Client: The target is a stress-response A/B barrel domain-containing protein from Aspergillus.

Target sequence: MTVVRIETWDFKADVPTASIKEMCDRYLALKKELPFILSFTGGLSWEMFEDSRQRVVFVIEFENQDDLNRYIDDPTHVALEMNMGSDAVTEGVRNNQYTNGFWG

Starting nanobody, numbered sequentially: QVQLVESGGGLVQAGGSLRLSCAASGRTDSIRYMGWFRQAQGKEREFVATIYLKGGLTYYTNSVKGRFTISRDDATNTVYLQMNSLKPEDTAIYYCAAKLNRYDSGFFRTDGYDYWGQGTQVTVSS

A model of the two together, with the target as the first chain:
Amino acid sequence: MTVVRIETWDFKADVPTASIKEMCDRYLALKKELPFILSFTGGLSWEMFEDSRQRVVFVIEFENQDDLNRYIDDPTHVALEMNMGSDAVTEGVRNNQYTNGFWG
Amino acid sequence: QVQLVESGGGLVQAGGSLRLSCAASGRTDSIRYMGWFRQAQGKEREFVATIYLKGGLTYYTNSVKGRFTISRDDATNTVYLQMNSLKPEDTAIYYCAAKLNRYDSGFFRTDGYDYWGQGTQVTVSS
């Protein structure tokens, strides 16, 4: 069974959408650099916030937990998430992991 | 368990420098990030800087970039915060923190860190 990681990234209201797209394009490009990643997709959430933050959601799939750990510890990944963190709403950066197909 | 002990705080005039130290002991091989947070009187604890111990990458909050430098000494399990060009608004209790959780991207959030030191006071006079 594969492993799925969901990353939620909220960006501050004053961050231009074009800048968010640029950062997200660089993040999605990790799929090419890390060929063990089975799938790496993402998009701007449909959620609307009173403070005008913009939420991006990434869905990343791995063959197993070892590959998830390889992604998490990858220096390019760490550098990219640090860069995104500078424009992030701190409380809106959350992650979840689960085993795909657990329900059958 | 991880224990963290800060030192190096004190009183300094604006424009001056201080170097904070944080010595880690216990299960230090499991630490992924060591960072500094600060809390001014009447305010919430805020992120200052962190270092990713498995690669040496560093990250700073915008207000301290170019003035503060975080570094480490692996031989002594000690992390330093060199604070230059200090301003009165840098006055706070400075806390060292260790992050062990692999699956959380919260290297800049207080709740992303698992162990905390007792803090050291930094006071910058005008």
């Amino acid at each position: 069974m594969t492993v799925v990681r969901i990353e939620t990234w909220d960006f501050k209201a004053d961050v231009p959408t074009a800048s968010i797209k640029e950062m997200c394009d660089r993040y999605l490009a990790l799929k090419k650099e890390l060929p063990f990643i089975l799938s790496f997709t993402g998009g701007l959430s449909w959620e609307m916030f009173e403070d005008s933050r913009q939420r991006v959601v990434f869905v990343i799939e791995f063959e197993n937990q070892d590959d998830l750990n390889r992604y998490i510890d990858d220096p390019t990944h760490v550098a990219l998430e640090m860069n995104m963190g500078s424009d992030a709403v701190t409380e809106g950066v959350r992650n979840n992991q689960y085993t795909n197909g657990f329900w059958g | 368990q991880v224990q963290l002990v800060e030192s190096g705080g004190g009183l300094v005039q604006a424009g001056g420098s201080l170097r904070l130290s944080c010595a880690a002991s216990g299960r230090t091989d499991s630490i992924r990030y060591m960072g500094w947070f600060r809390q001014a009187q009447g305010k919430e604890r805020e992120f200052v800087a962190t270092i990713y111990l498995k690669g040496g990458l560093t990250y700073y909050t915008n207000s301290v970039k170019g003035r503060f430098t975080i570094s480490r000494d692996d031989a002594t399990n000690t992390v330093y915060l060199q604070m230059n060009s200090l301003k009165p608004e840098d006055t706070a209790i400075y806390y060292c923190a260790a992050k062990l959780n692999r699956y959380d991207s919260g290297f800049f959030r207080t709740d992303g860190y698992d162990y905390w030191g007792q803090g050291t006071q930094v006071t910058v006079s005008s």

Consultant: All the structures and outcomes here are computational predictions, and none is an experimental finding.

Client: What does R32→S/Y33→E do in the nanobody's CDR1?

Consultant: The modelled interface deteriorates. Originally, R32 forms a salt bridge with target D73, while Y33 hydrogen-bonds to target E81 and rests against M82. The variant has no reliable placement. Removing a positive charge and adding a negative one near two acidic residues could both contribute.

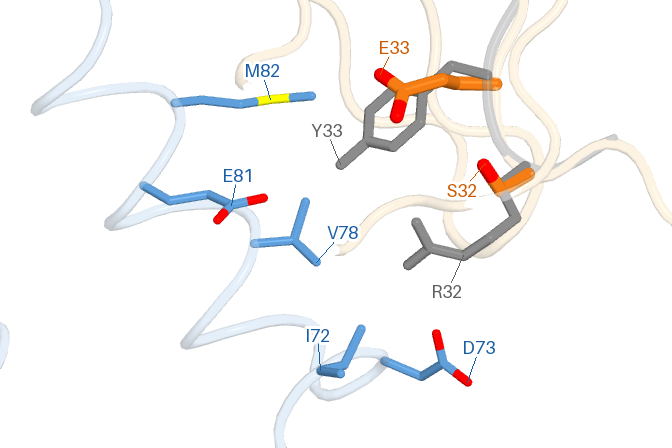
R32→S/Y33→E overlaid on the earlier pose near target D73, E81 and M82, with old side chains gray, new ones orange and target residues blue. The close-ups each come from a single predicted structure, whose polar contacts are dashed; some don't hold up in repeat predictions, and the text doesn't count them.

Client: And Y103→W/R109→E in CDR3?

Consultant: The modelled interface deteriorates sharply. Y103 normally hydrogen-bonds to target Q65 and N69 and nestles against L68, I72 and Q97, while R109 meets target T90 and the V93 backbone. No dependable pose emerges, so neither swap can be singled out.

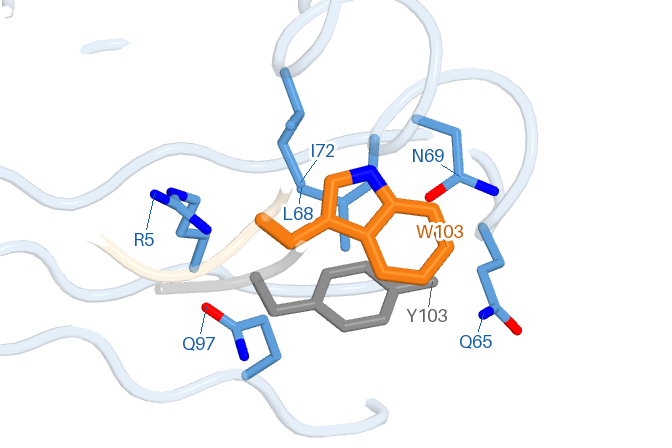
Y103→W overlaid on the earlier pose beside target Q65, L68, N69 and I72.

Client: How about S105→G/R109→Q, also in CDR3?

Consultant: The modelled interface holds about level, so the starting design remains the current lead. Glycine gives up serine's hydrogen bonds to target R5, E81 and N95. Glutamine lies against target V93 and removes a positive charge near R94. The nanobody shifts, losing the R32 salt bridge but adding aromatic contacts with target V78 and M82, which may compensate.

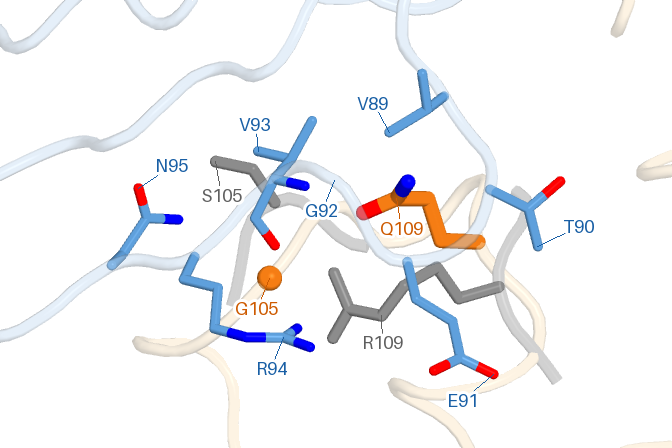
S105→G/R109→Q near target V93, R94 and N95.

Client: What happens with Y103→W alone?

Consultant: This variant's modelled interface deteriorates. Tryptophan keeps the hydrogen bonds to target N69 and R5, but loses the one to Q65 and the packing with L68 and Q97. Binder L57 also leaves target V78 and M82. The larger ring seems a poorer fit.

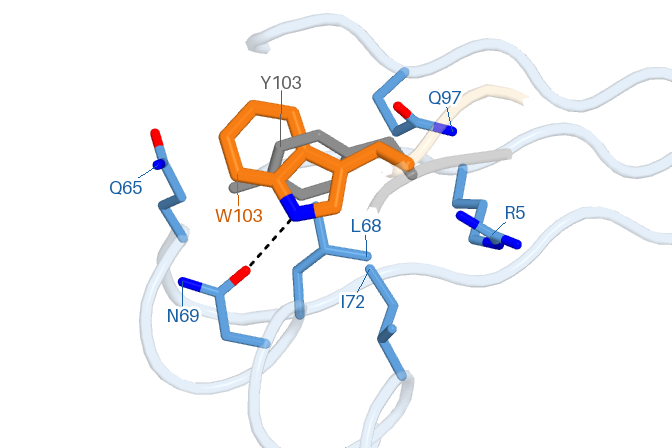
Y103→W among target Q65, L68, N69, I72 and Q97.

Client: And Y103→G?

Consultant: Again the modelled interface deteriorates. Of tyrosine's contacts, only the backbone hydrogen bond to target R5 survives. Since both a larger and a smaller residue fall short, the site appears to suit tyrosine's particular reach and hydroxyl.

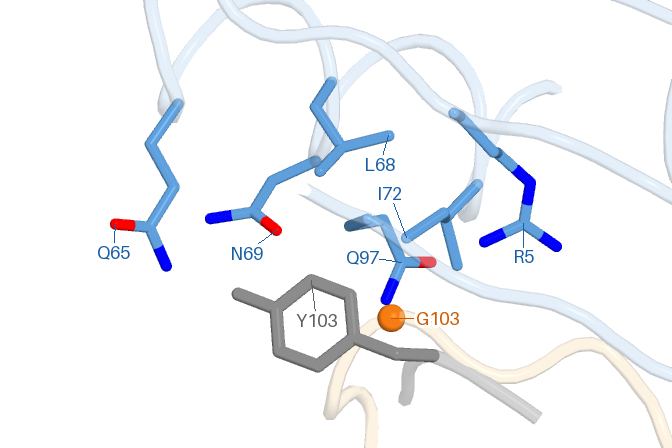
Y103→G with target R5, Q65, N69 and I72.

Client: What about S105→G/F107→P in CDR3?

Consultant: The modelled interface is essentially unchanged, and neither swap is kept. Serine's hydrogen bonds vanish, and proline only grazes target E81, where phenylalanine covered both E81 and M82. Binder F108 picks up M82, perhaps filling the gap.

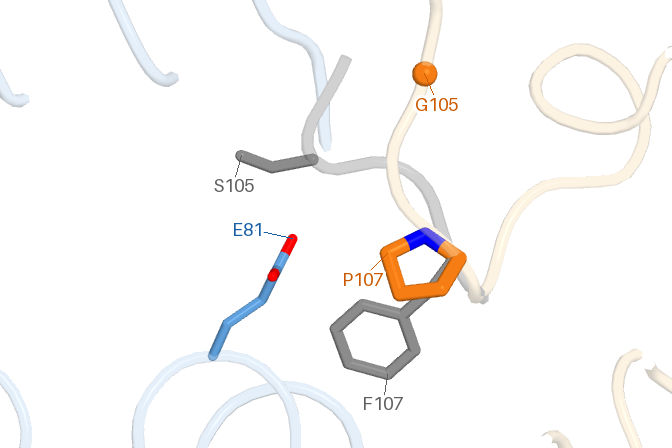
S105→G/F107→P near target E81, with the old binder overlaid on the new pose.

Client: Suppose the swaps are Y52→K/Y103→V, in CDR2 and CDR3?

Consultant: Then the modelled interface deteriorates badly. The starting Y52 hydrogen-bonds to target D73 and leans on V78, and the variant finds no convincing pose. Lysine could in principle pair with D73, but losing two contacting rings at once probably costs too much.

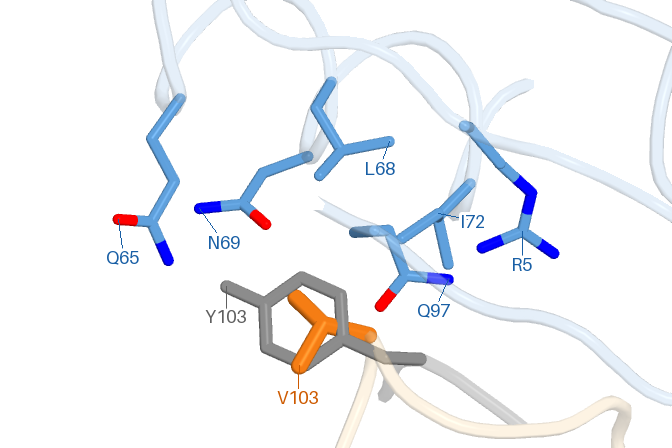
Y103→V beside target Q65, L68, N69 and I72.

Client: How does R32→Y/Y103→N fare?

Consultant: The modelled interface deteriorates severely, with no trustworthy pose to inspect. Tyrosine cannot reproduce R32's salt bridge to target D73, and asparagine is probably too short to span Y103's site. Their separate effects are unknown.

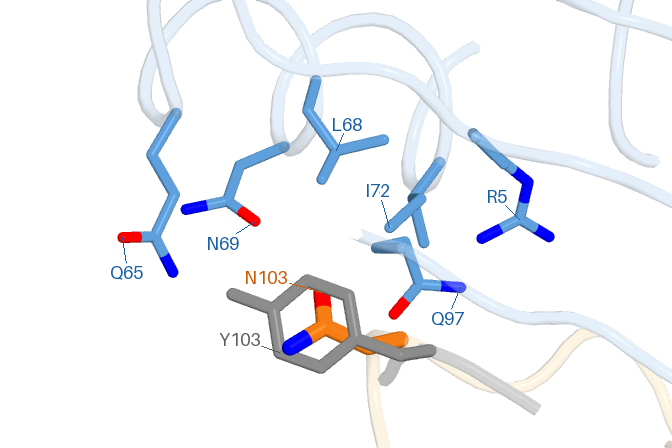
Y103→N near target Q65, L68, N69 and I72.

Client: What does Y52→F do by itself?

Consultant: It improves the modelled interface greatly, and this variant becomes the current lead. Without the hydroxyl, the hydrogen bond to target D73 goes, and the ring packs against both D73 and V78. Binder Y103 and R109 gain backbone hydrogen bonds, the first to target Q97 and the second to T90 and E91, while Y33 and S105 loosen from E81. A buried hydroxyl must repay the cost of shedding water, so a plain ring may sit more comfortably here.

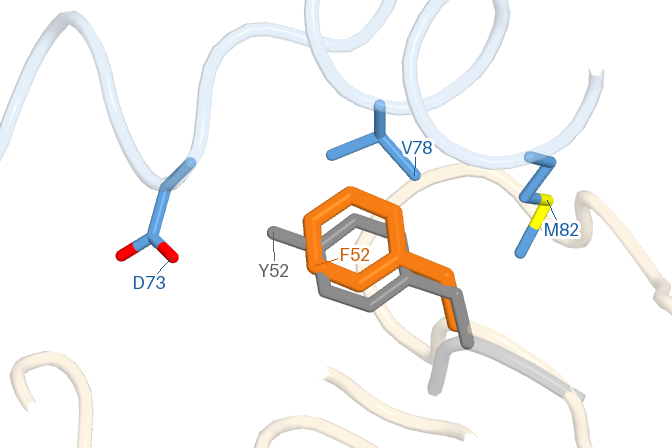
Y52→F with target D73, V78 and M82.

Client: On that lead, what about Y33→N in CDR1?

Consultant: The modelled interface deteriorates steeply, and the placement becomes uncertain. The lead's Y33 only brushes target V78, E81 and M82, so direct contacts don't explain this. The ring may support the nanobody's own loops.

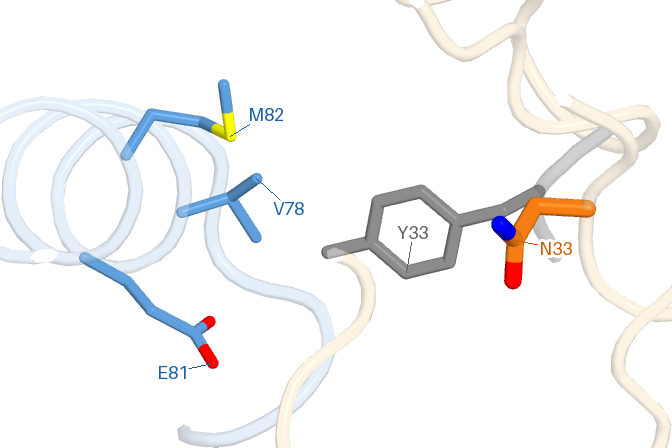
Y33→N near target V78, E81 and M82.

Client: And G106→P/R109→Q in CDR3?

Consultant: The modelled interface improves, and both swaps join Y52→F in the current lead. Glycine hardly meets the target, whereas proline sits against V93 and may stiffen the loop. Arginine bonded to the backbone of target T90 and E91, close to the like charge of R94. Neutral glutamine lies on E91 and bonds to the backbone of G92 and V93. Either swap could be responsible.

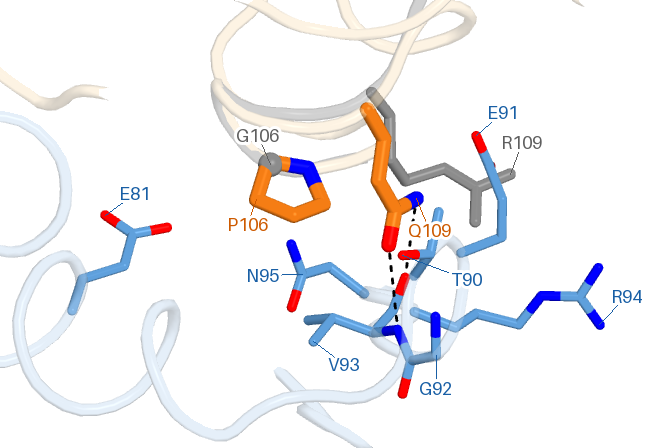
G106→P/R109→Q beside target E91, G92, V93 and R94.

Client: What comes of R32→L/Y33→F?

Consultant: A large deterioration in the modelled interface. Phenylalanine gains packing on target V78, but leucine scarcely reaches D73 and cannot form arginine's salt bridge. Binder K54 pairs with D73 instead, apparently without making up the difference. The loss of Y33's hydroxyl might also matter.

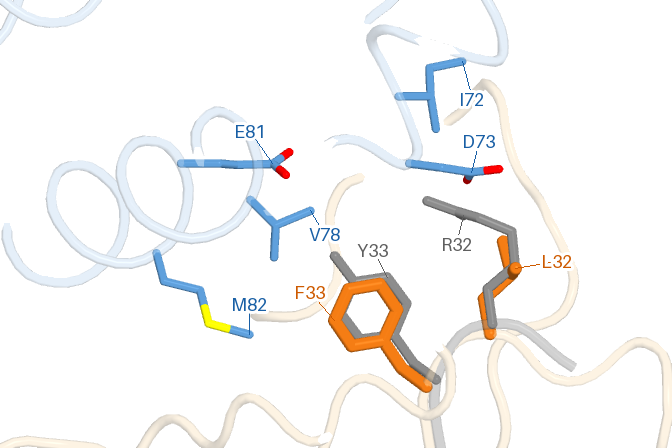
R32→L/Y33→F near target D73, V78 and E81.

Client: How about R32→G/S105→E?

Consultant: The modelled interface deteriorates heavily. Glycine has no lasting contact in place of the salt bridge to target D73. Glutamate, like the lead's serine, only skims the target, forming no salt bridge with nearby R94. Binder R102 also loses its packing on target N69 and I72, and L57 on V78, so the losses seem to spread beyond the swaps.

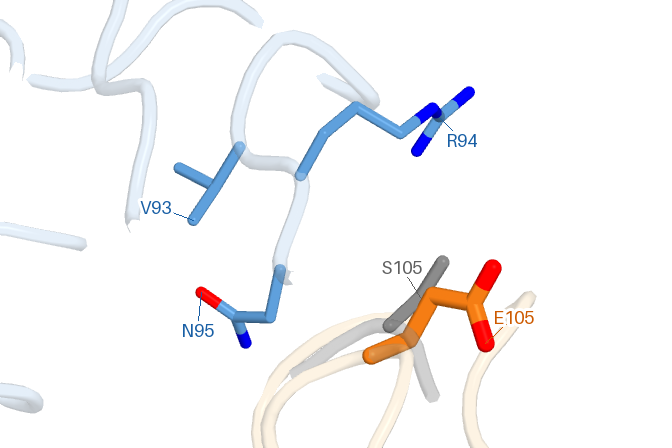
S105→E beside target V93, R94 and N95.

Client: And P106→E/F107→Y?

Consultant: Here the modelled interface deteriorates markedly. Tyrosine keeps phenylalanine's packing on target E81 and M82 and adds a hydrogen bond to E81, but glutamate loses proline's close contact with V93. Binder Y59 and Y103 lose backbone hydrogen bonds to target S86 and Q97, respectively. A flexible, charged residue may suit the valine poorly, though the pair hides each swap's share.

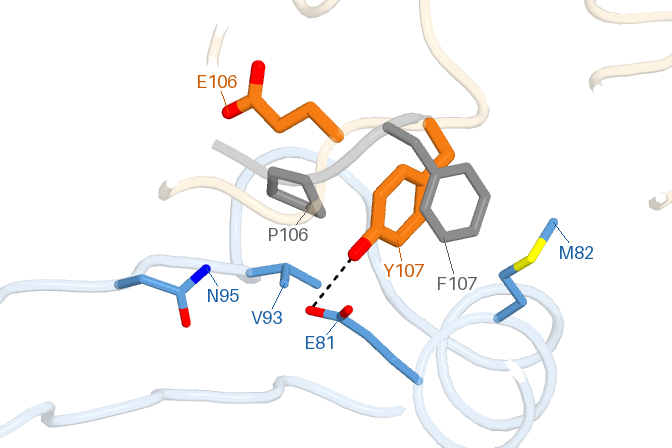
P106→E/F107→Y with target E81, M82 and V93.

Client: What about G55→A/T58→I in CDR2?

Consultant: With these the modelled interface improves, and both enter the current lead. Glycine has no stable contact, but alanine's methyl group meets target P75. Binder L57 reaches P75 too, and K54 hydrogen-bonds to the backbone of target D73. Isoleucine, like threonine, only glances off target M82. The contacts point toward alanine, but neither swap appears alone.

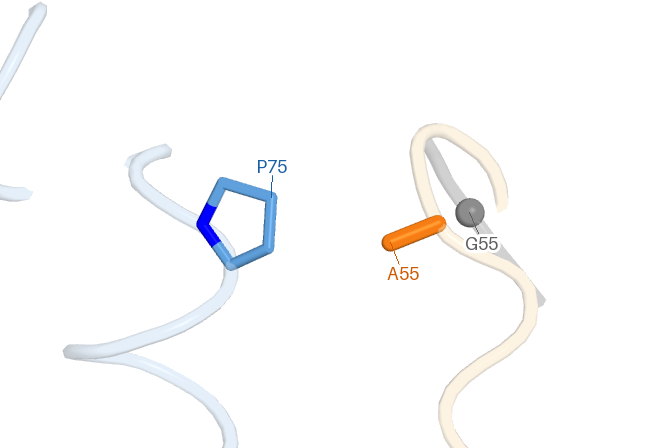
G55→A next to target P75.

Client: And F52→L/R102→N, in CDR2 and CDR3?

Consultant: The modelled interface deteriorates. Leucine retains phenylalanine's contact with target D73 but not V78. Asparagine keeps arginine's contact with target I72 while losing N69 and the D73 salt bridge. The nanobody shifts, and binder A55 and L57 leave target P75. Both replacements may be too small to hold the earlier position.

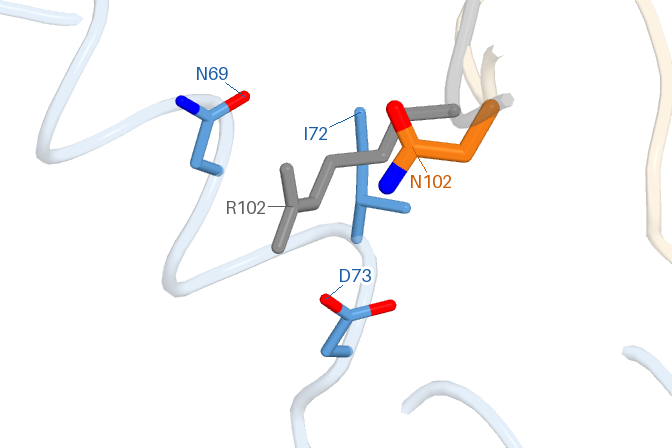
R102→N near target N69, I72 and D73.

Client: Which design comes out best overall?

Consultant: The one carrying Y52→F/G55→A/T58→I/G106→P/R109→Q. Its modelled interface improves greatly on the starting one and is predicted with confidence.

Final sequence: QVQLVESGGGLVQAGGSLRLSCAASGRTDSIRYMGWFRQAQGKEREFVATIFLKAGLIYYTNSVKGRFTISRDDATNTVYLQMNSLKPEDTAIYYCAAKLNRYDSPFFQTDGYDYWGQGTQVTVSS

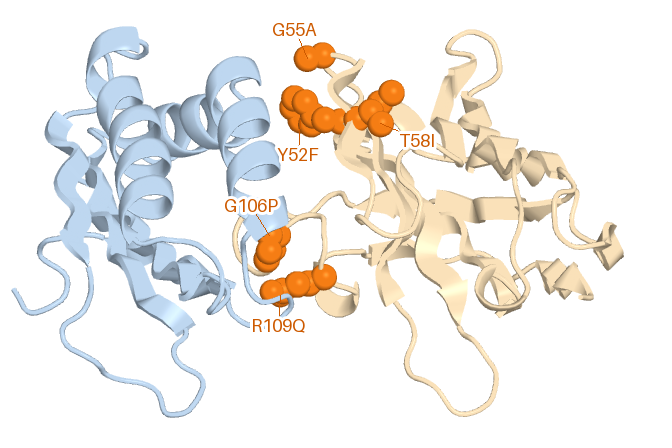
The whole final complex, with the target pale blue, the binder pale orange and side chains that differ from the start as orange spheres.

Client: So what does this target want from a binder?

Consultant: The predictions favor nonpolar cover along the target's helical surface from P75 to M82, supplied by binder F52, A55, L57, Y59 and F107. Phenylalanine rather than tyrosine at 52 is the clearest single gain. Binder Y103 appears to anchor the site around target Q65, L68, N69 and I72, and binder R32 and R102 supply positive charge to target D73. Near target T90 to V93, the predictions favor P106 and F108 for packing and neutral Q109 for backbone hydrogen bonds. The serine at binder position 105 looks less important.

They argue against tryptophan or glycine at binder position 103, and against asparagine at 33, even though the tyrosine there makes little contact. Variants that replace either arginine facing target D73, or introduce glutamate, also fare worse, although each carries a second swap that may share the blame.